Designing a minibinder for aminoglycoside N(6')-acetyltransferase type 1

The target, aminoglycoside N(6')-acetyltransferase type 1 from Bacillota: MKLVRELIKGEGLSVGKIIKVNDRSIDSVTELAMKLWPDNDYQELKEEFAKMLHTDNNKVFLYLVDGNPIGFAHFSIRTDYVEGSDSSPIGYIEGIYVEAEYRRQGVSKELLAKGEQWVREKGYSEIASSCEYDNTTSYHFHKGIGFKEANRIICFIKDIR

The starting binder: SLEELFKRMVEAVKAGDDKAARYYRSLGREELKRMLKAEGEDEEVINNSSVVYKRDLNEDELERELLFDFN

All structures and outcomes here are computed predictions, not measurements, and may not reflect real binding.

True or false: would editing binder glutamate 41 to proline cost predicted binding? True, a great deal. This loop glutamate hydrogen-bonds to the backbone of target Met1, and with proline no reliable complex is predicted. Proline cannot make that side-chain bond and may also distort the loop.

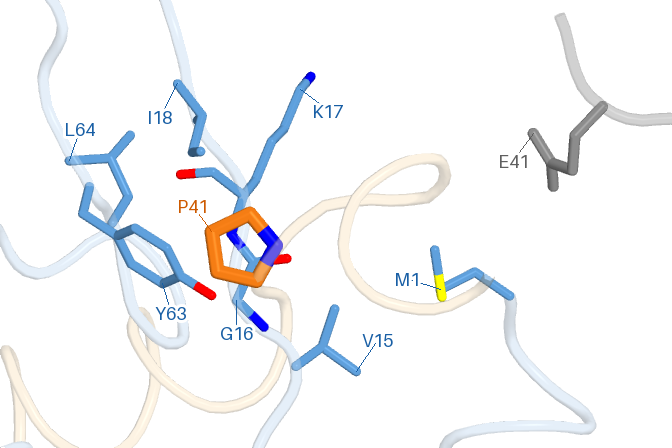
Glutamate 41 to proline, overlaid on the earlier pose near target Met1, with the old side chain gray, the new one orange and target residues blue. Each close-up shows one of several predicted models, with close polar atoms joined by dashes; a bond that most other predictions lack is treated as absent in the text.

Is predicted binding lost with asparagine 48 to serine plus aspartate 69 to serine? Yes, it declines. In helix 3, Ser48 keeps the backbone bond to target Ile18 but loses asparagine's hydrogen bond to target Lys114, perhaps for lack of reach. Loop position 69 only grazes the target either way, while binder Phe70 leaves target Phe141. Either edit could be responsible.

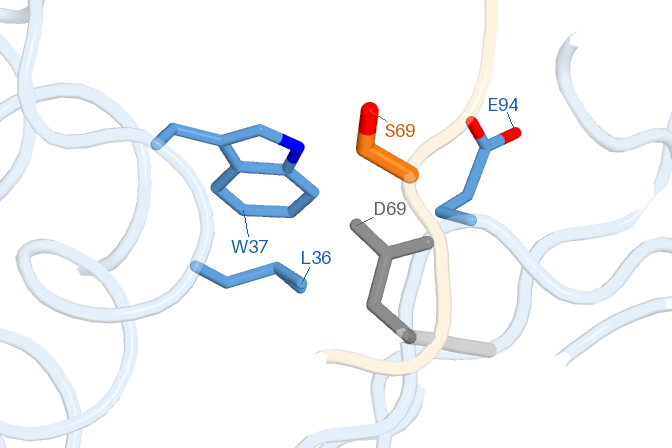
Aspartate 69 to serine near target Leu36, Trp37 and Glu94, with the old binder overlaid on the new pose.

Is a candidate with leucine 36 to valine and tyrosine 53 to glutamate predicted to bind more strongly than the best design so far? No, far more weakly, with no trustworthy pose. Leu36 in helix 2 rests on target Met1, and Tyr53 in the binder's strand covers target Gly12 and Leu13. Both replacements offer less nonpolar surface, a possible cause.

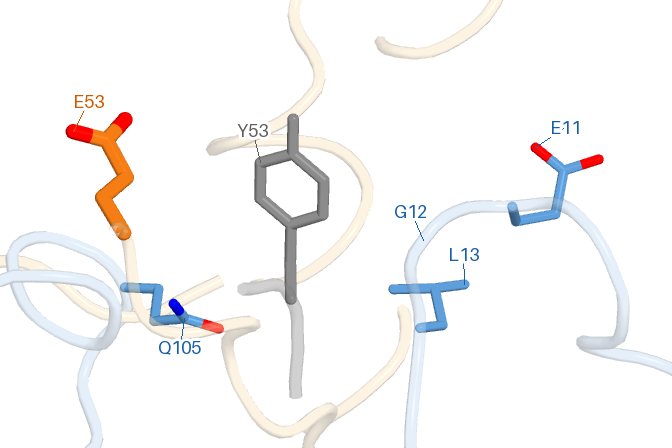
Tyrosine 53 to glutamate, overlaid on the earlier pose near target Gly12, Leu13 and Gln105.

Would glutamate 3 to alanine with leucine 36 to tyrosine count as affinity maturation? No, predicted affinity erodes sharply, and the binder cannot be placed with confidence. Alanine may be too short to replace Glu3 of helix 1 against target Leu7, or tyrosine may fit poorly beside target Met1.

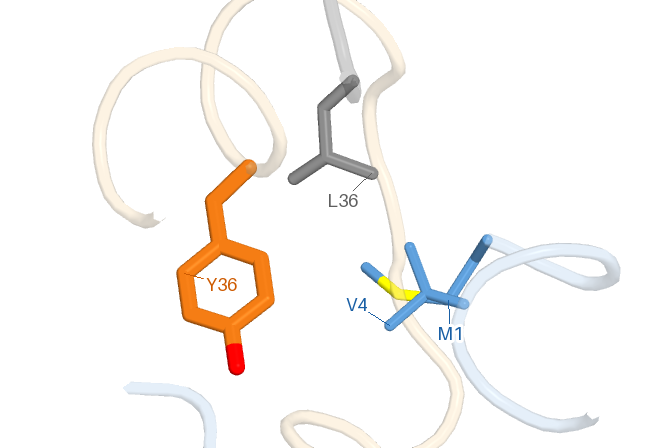
Leucine 36 to tyrosine, overlaid on the earlier pose near target Met1 and Val4.

True or false: would phenylalanine 68 to tryptophan cost predicted binding? False; it is about the same. In the binder's final loop, either ring lies against target Thr137, suggesting room for a larger aromatic. A backbone bond to target Arg103 disappears without evident cost. Phenylalanine stays.

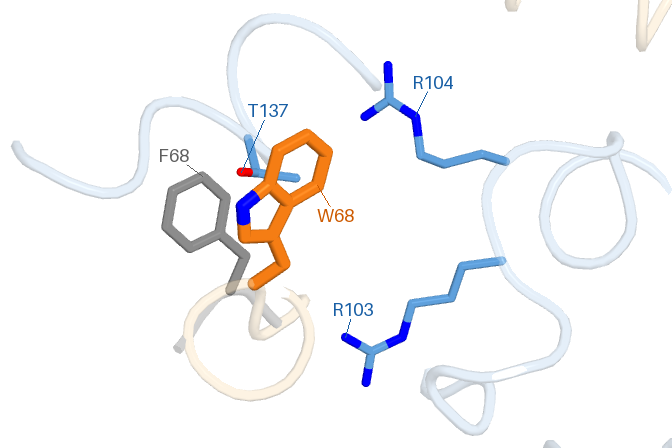
Phenylalanine 68 to tryptophan near target Arg103, Arg104 and Thr137.

Is predicted binding lost with leucine 57 to tryptophan? Yes, it falls. This loop leucine nestles against target Ala100 and Glu101, whereas tryptophan finds no lasting contact, probably because it is too bulky. Binder Arg29 also loses its salt bridge to target Glu110.

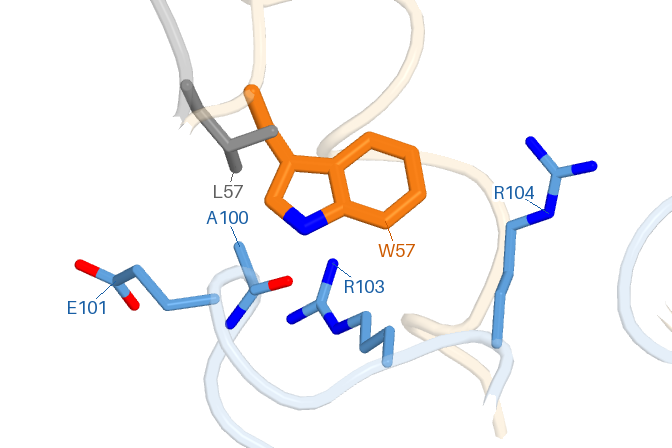
Leucine 57 to tryptophan near target Ala100 and Glu101.

Is the glutamate 65 to threonine candidate a stronger predicted binder than the best design so far? No, roughly equivalent. Glu65 in helix 4 forms salt bridges with target Arg103 and Arg104, while threonine merely brushes Arg103. New packing of binder Phe6 on target Ile8, Glu11 and Leu13 may compensate. Glutamate stays.

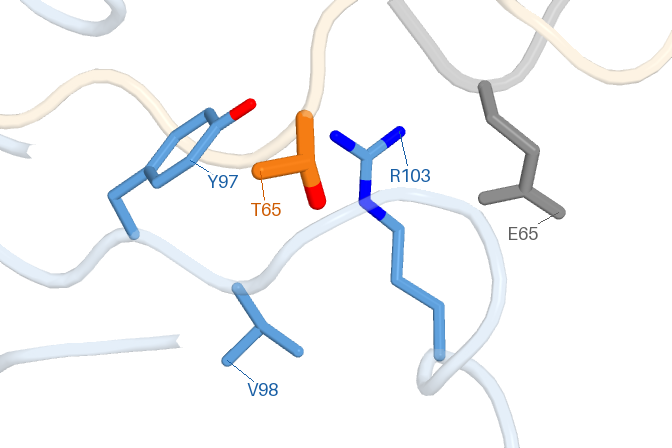
Glutamate 65 to threonine near target Tyr97, Val98 and Arg103, with the old binder overlaid on the new pose.

Would glutamate 41 to aspartate be an affinity-maturing edit? No, predicted affinity drops steeply, and no dependable pose emerges. Aspartate keeps the charge but is one carbon shorter. Together with the proline result, this suggests that reaching the backbone of target Met1 matters.

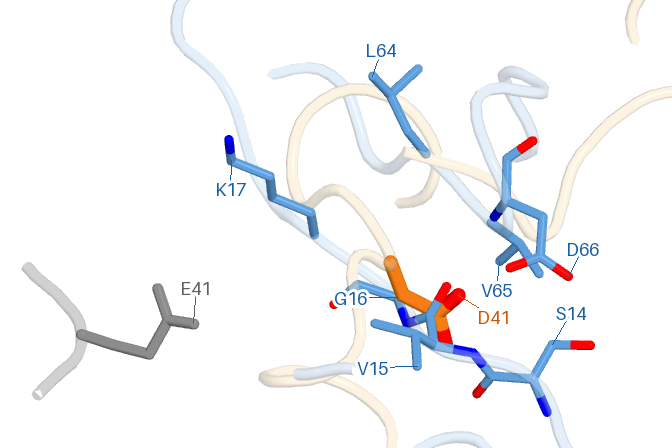
Glutamate 41 to aspartate, overlaid on the earlier pose near target Val15, Gly16 and Lys17.

True or false: would arginine 22 to glutamate with serine 49 to threonine cost predicted binding? False; it gains, and both edits are carried forward. In helix 2, Arg22 sits near the like charge of target Lys109, whereas Glu22 forms a salt bridge with it and lies against target Gln105 and Gly106. In the strand, Thr49 packs against target Met1, which serine only skims. Both edits plausibly help.

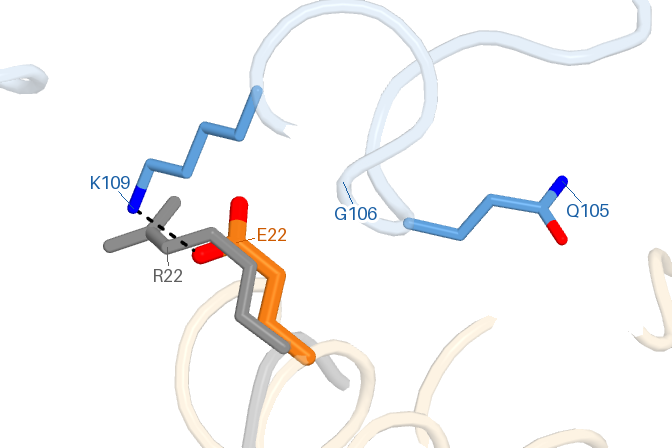
Arginine 22 to glutamate near target Gln105, Gly106 and Lys109.

Is predicted binding lost with tyrosine 53 to arginine plus aspartate 69 to tyrosine? Yes, heavily. Arg53 keeps contact with target Leu13 and Gln105 but uncovers Gly12, which may suit a flat ring better. Tyr69 trades a backbone bond to target Asn135 for packing on target Arg103 and Phe141. Binder Asp18 also loses its salt bridge to target Arg104, so the cause may be shared.

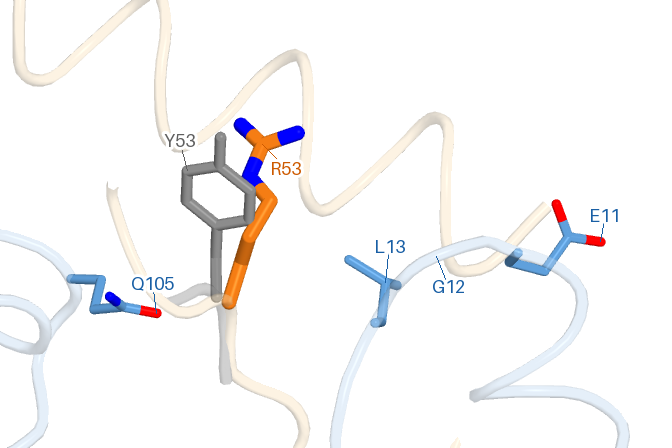
Tyrosine 53 to arginine near target Glu11, Gly12, Leu13 and Gln105.

Is the arginine 25 to histidine candidate predicted to bind more strongly than the best design so far? Yes, and it takes over that role. In helix 2, Arg25 forms a salt bridge with target Glu110 and hydrogen-bonds to target Tyr63 and the Gln105 backbone. Histidine keeps only the Gln105 bond, but now both hydrogen-bonds to and packs against Glu110. A compact polar ring may fit here better than a long charged chain.

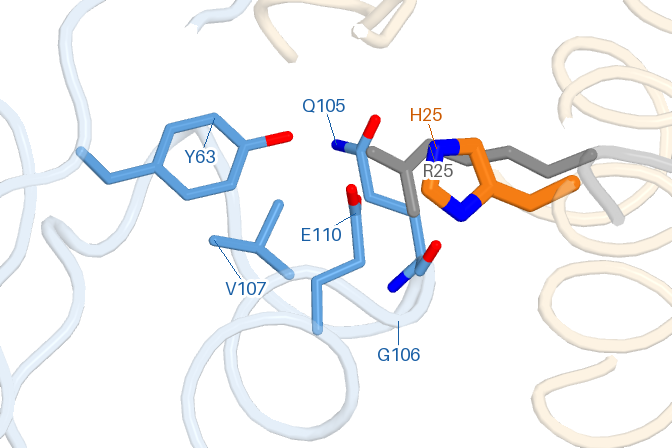
Arginine 25 to histidine near target Tyr63, Gln105 and Glu110.

Would glutamate 22 to arginine with asparagine 47 to aspartate mature affinity? No, predicted affinity erodes. Arg22 gives up glutamate's packing on target Gln105 and Gly106 and returns a positive charge to the neighborhood of target Lys109. In helix 3, Asp47 loses a backbone bond to target Lys114 despite its complementary charge. Neither effect is isolated.

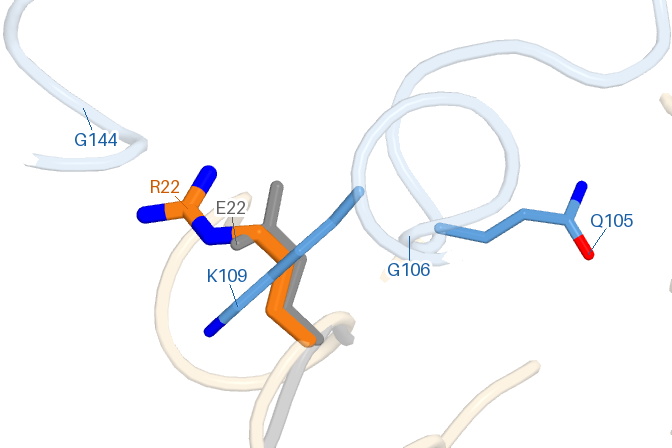
Glutamate 22 to arginine near target Gln105, Gly106 and Lys109.

True or false: would aspartate 18 to alanine with glutamate 65 to serine cost predicted binding? True, it weakens. Ala18 in helix 2 still touches target Arg104 but cannot form a salt bridge, and Ser65 loses the bridges to target Arg103 and Arg104. Removing both acidic partners probably leaves this positive patch poorly matched.

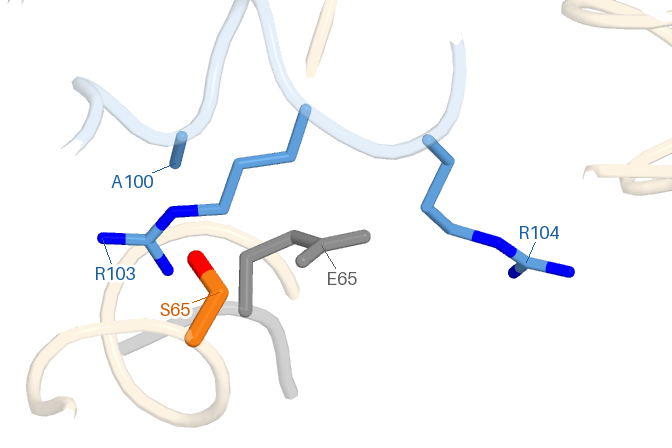
Glutamate 65 to serine near target Ala100, Arg103 and Arg104.

Is predicted binding lost with asparagine 48 to valine? Yes, by a wide margin. Valine keeps the backbone bond to target Ile18 and adds packing on target Lys17 and Ile18, but cannot hydrogen-bond to target Lys114. Binder Glu22 and His25 lose contacts too. The polar bond seems worth more than the packing, though branched valine may also strain the helix.

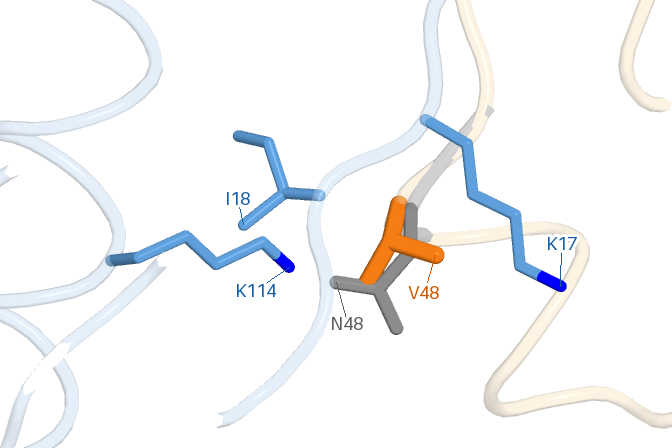
Asparagine 48 to valine near target Lys17, Ile18 and Lys114.

Is a candidate with asparagine 48 to histidine and arginine 55 to glutamine a stronger predicted binder than the best design so far? No, much weaker. His48 leans on target Lys114 without hydrogen-bonding to it. In the loop after the strand, Gln55 swaps a like-charge approach to target Arg104 for a hydrogen bond, but loses the bond to the target Ala100 backbone. Position 48 is a suspect, since serine and valine lose the same Lys114 bond.

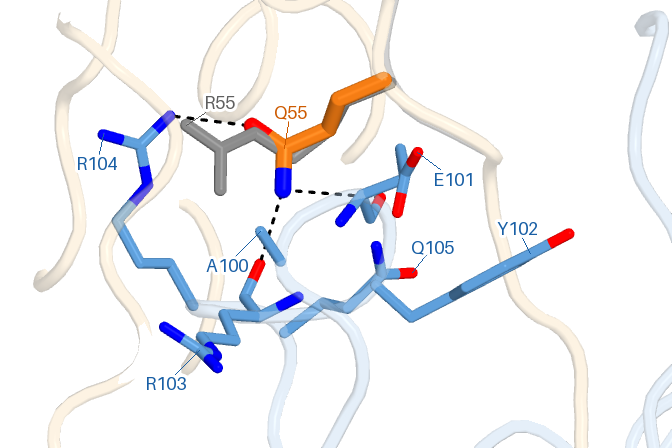
Arginine 55 to glutamine near target Ala100, Glu101, Arg103 and Arg104.

Would phenylalanine 6 to tyrosine with leucine 62 to arginine count as affinity maturation? Yes, predicted affinity improves, and both edits are kept. In helix 1, either ring at position 6 only grazes target Leu13. In helix 4, Leu62 hardly reaches the target, whereas Arg62 forms salt bridges with target Glu99 and Glu101, though it also nears target Lys35. Those bridges are the likelier explanation, but the edits are not tested apart.

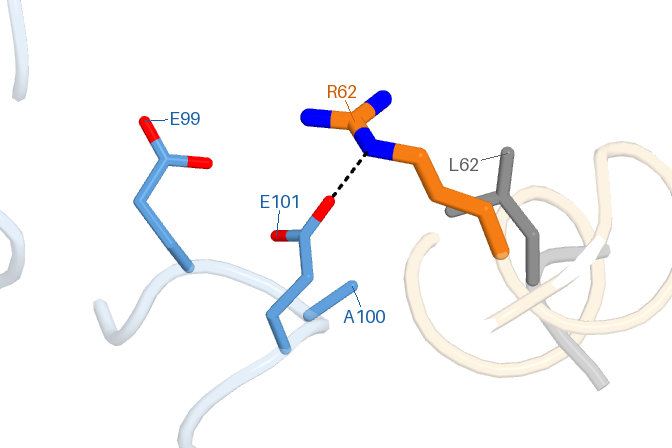
Leucine 62 to arginine near target Glu99, Ala100 and Glu101.

True or false: would glutamate 65 to threonine cost predicted binding in this updated design? True, it declines. Thr65 keeps a backbone bond to target Arg103 but loses the salt bridge to target Arg104, and binder Arg62 loses its bridge to target Glu99. The same edit is neutral in the starting design, so Glu65 may now also help position its neighbors.

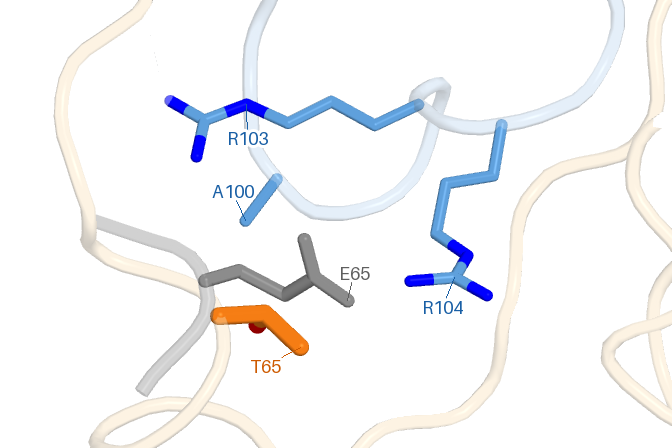
Glutamate 65 to threonine near target Ala100, Arg103 and Arg104.

The best design overall carries phenylalanine 6 to tyrosine, arginine 22 to glutamate, arginine 25 to histidine, serine 49 to threonine and leucine 62 to arginine. It is predicted to bind far better than the start, with a confidently modelled interface.

Its sequence: SLEELYKRMVEAVKAGDDKAAEYYHSLGREELKRMLKAEGEDEEVINNTSVVYKRDLNEDERERELLFDFN

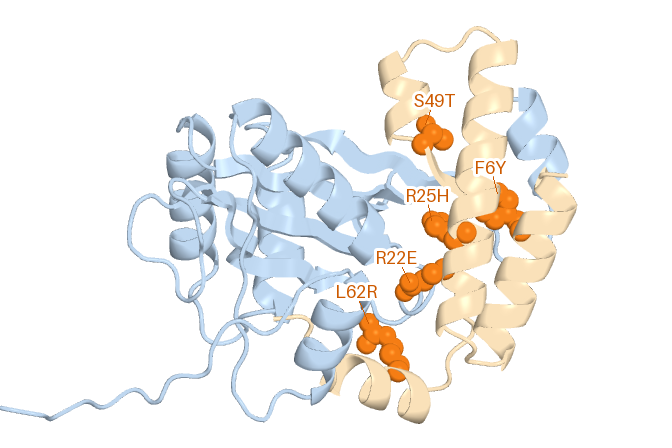
The final complex, with the target pale blue, the binder pale orange and side chains that differ from the start as orange spheres.

The predictions favor a binder whose strand, around positions 50 to 54, pairs with the backbone of target Gly12, Ser14 and Gly16. Nonpolar side chains support it: Val51 on target Ile8 and Leu13, Val52 on target Tyr63, Val65 and Tyr102, and the Tyr53 ring over target Gly12. Binder Leu32, Met35 and Leu36 cover the target's first helix and Met1, while Phe70 meets target Phe141.

Along the target loop from Glu99 to Arg104, the predictions favor matched charges: arginine at binder position 62, acids at 18 and 65, and a modest leucine between them at 57. They also favor full-length glutamate at 41 for the target Met1 backbone, asparagine at 48 for target Lys114, and histidine at 25 for target Glu110. Glutamate is preferred to arginine at 22, although it has no firm contact in the final model.

They disfavor proline or aspartate at 41, tryptophan at 57 and losing the side-chain hydrogen bond at 48. Replacing Leu36, putting a charge at 53 and removing both acids beside target Arg104 also look risky, though that evidence comes only from paired edits.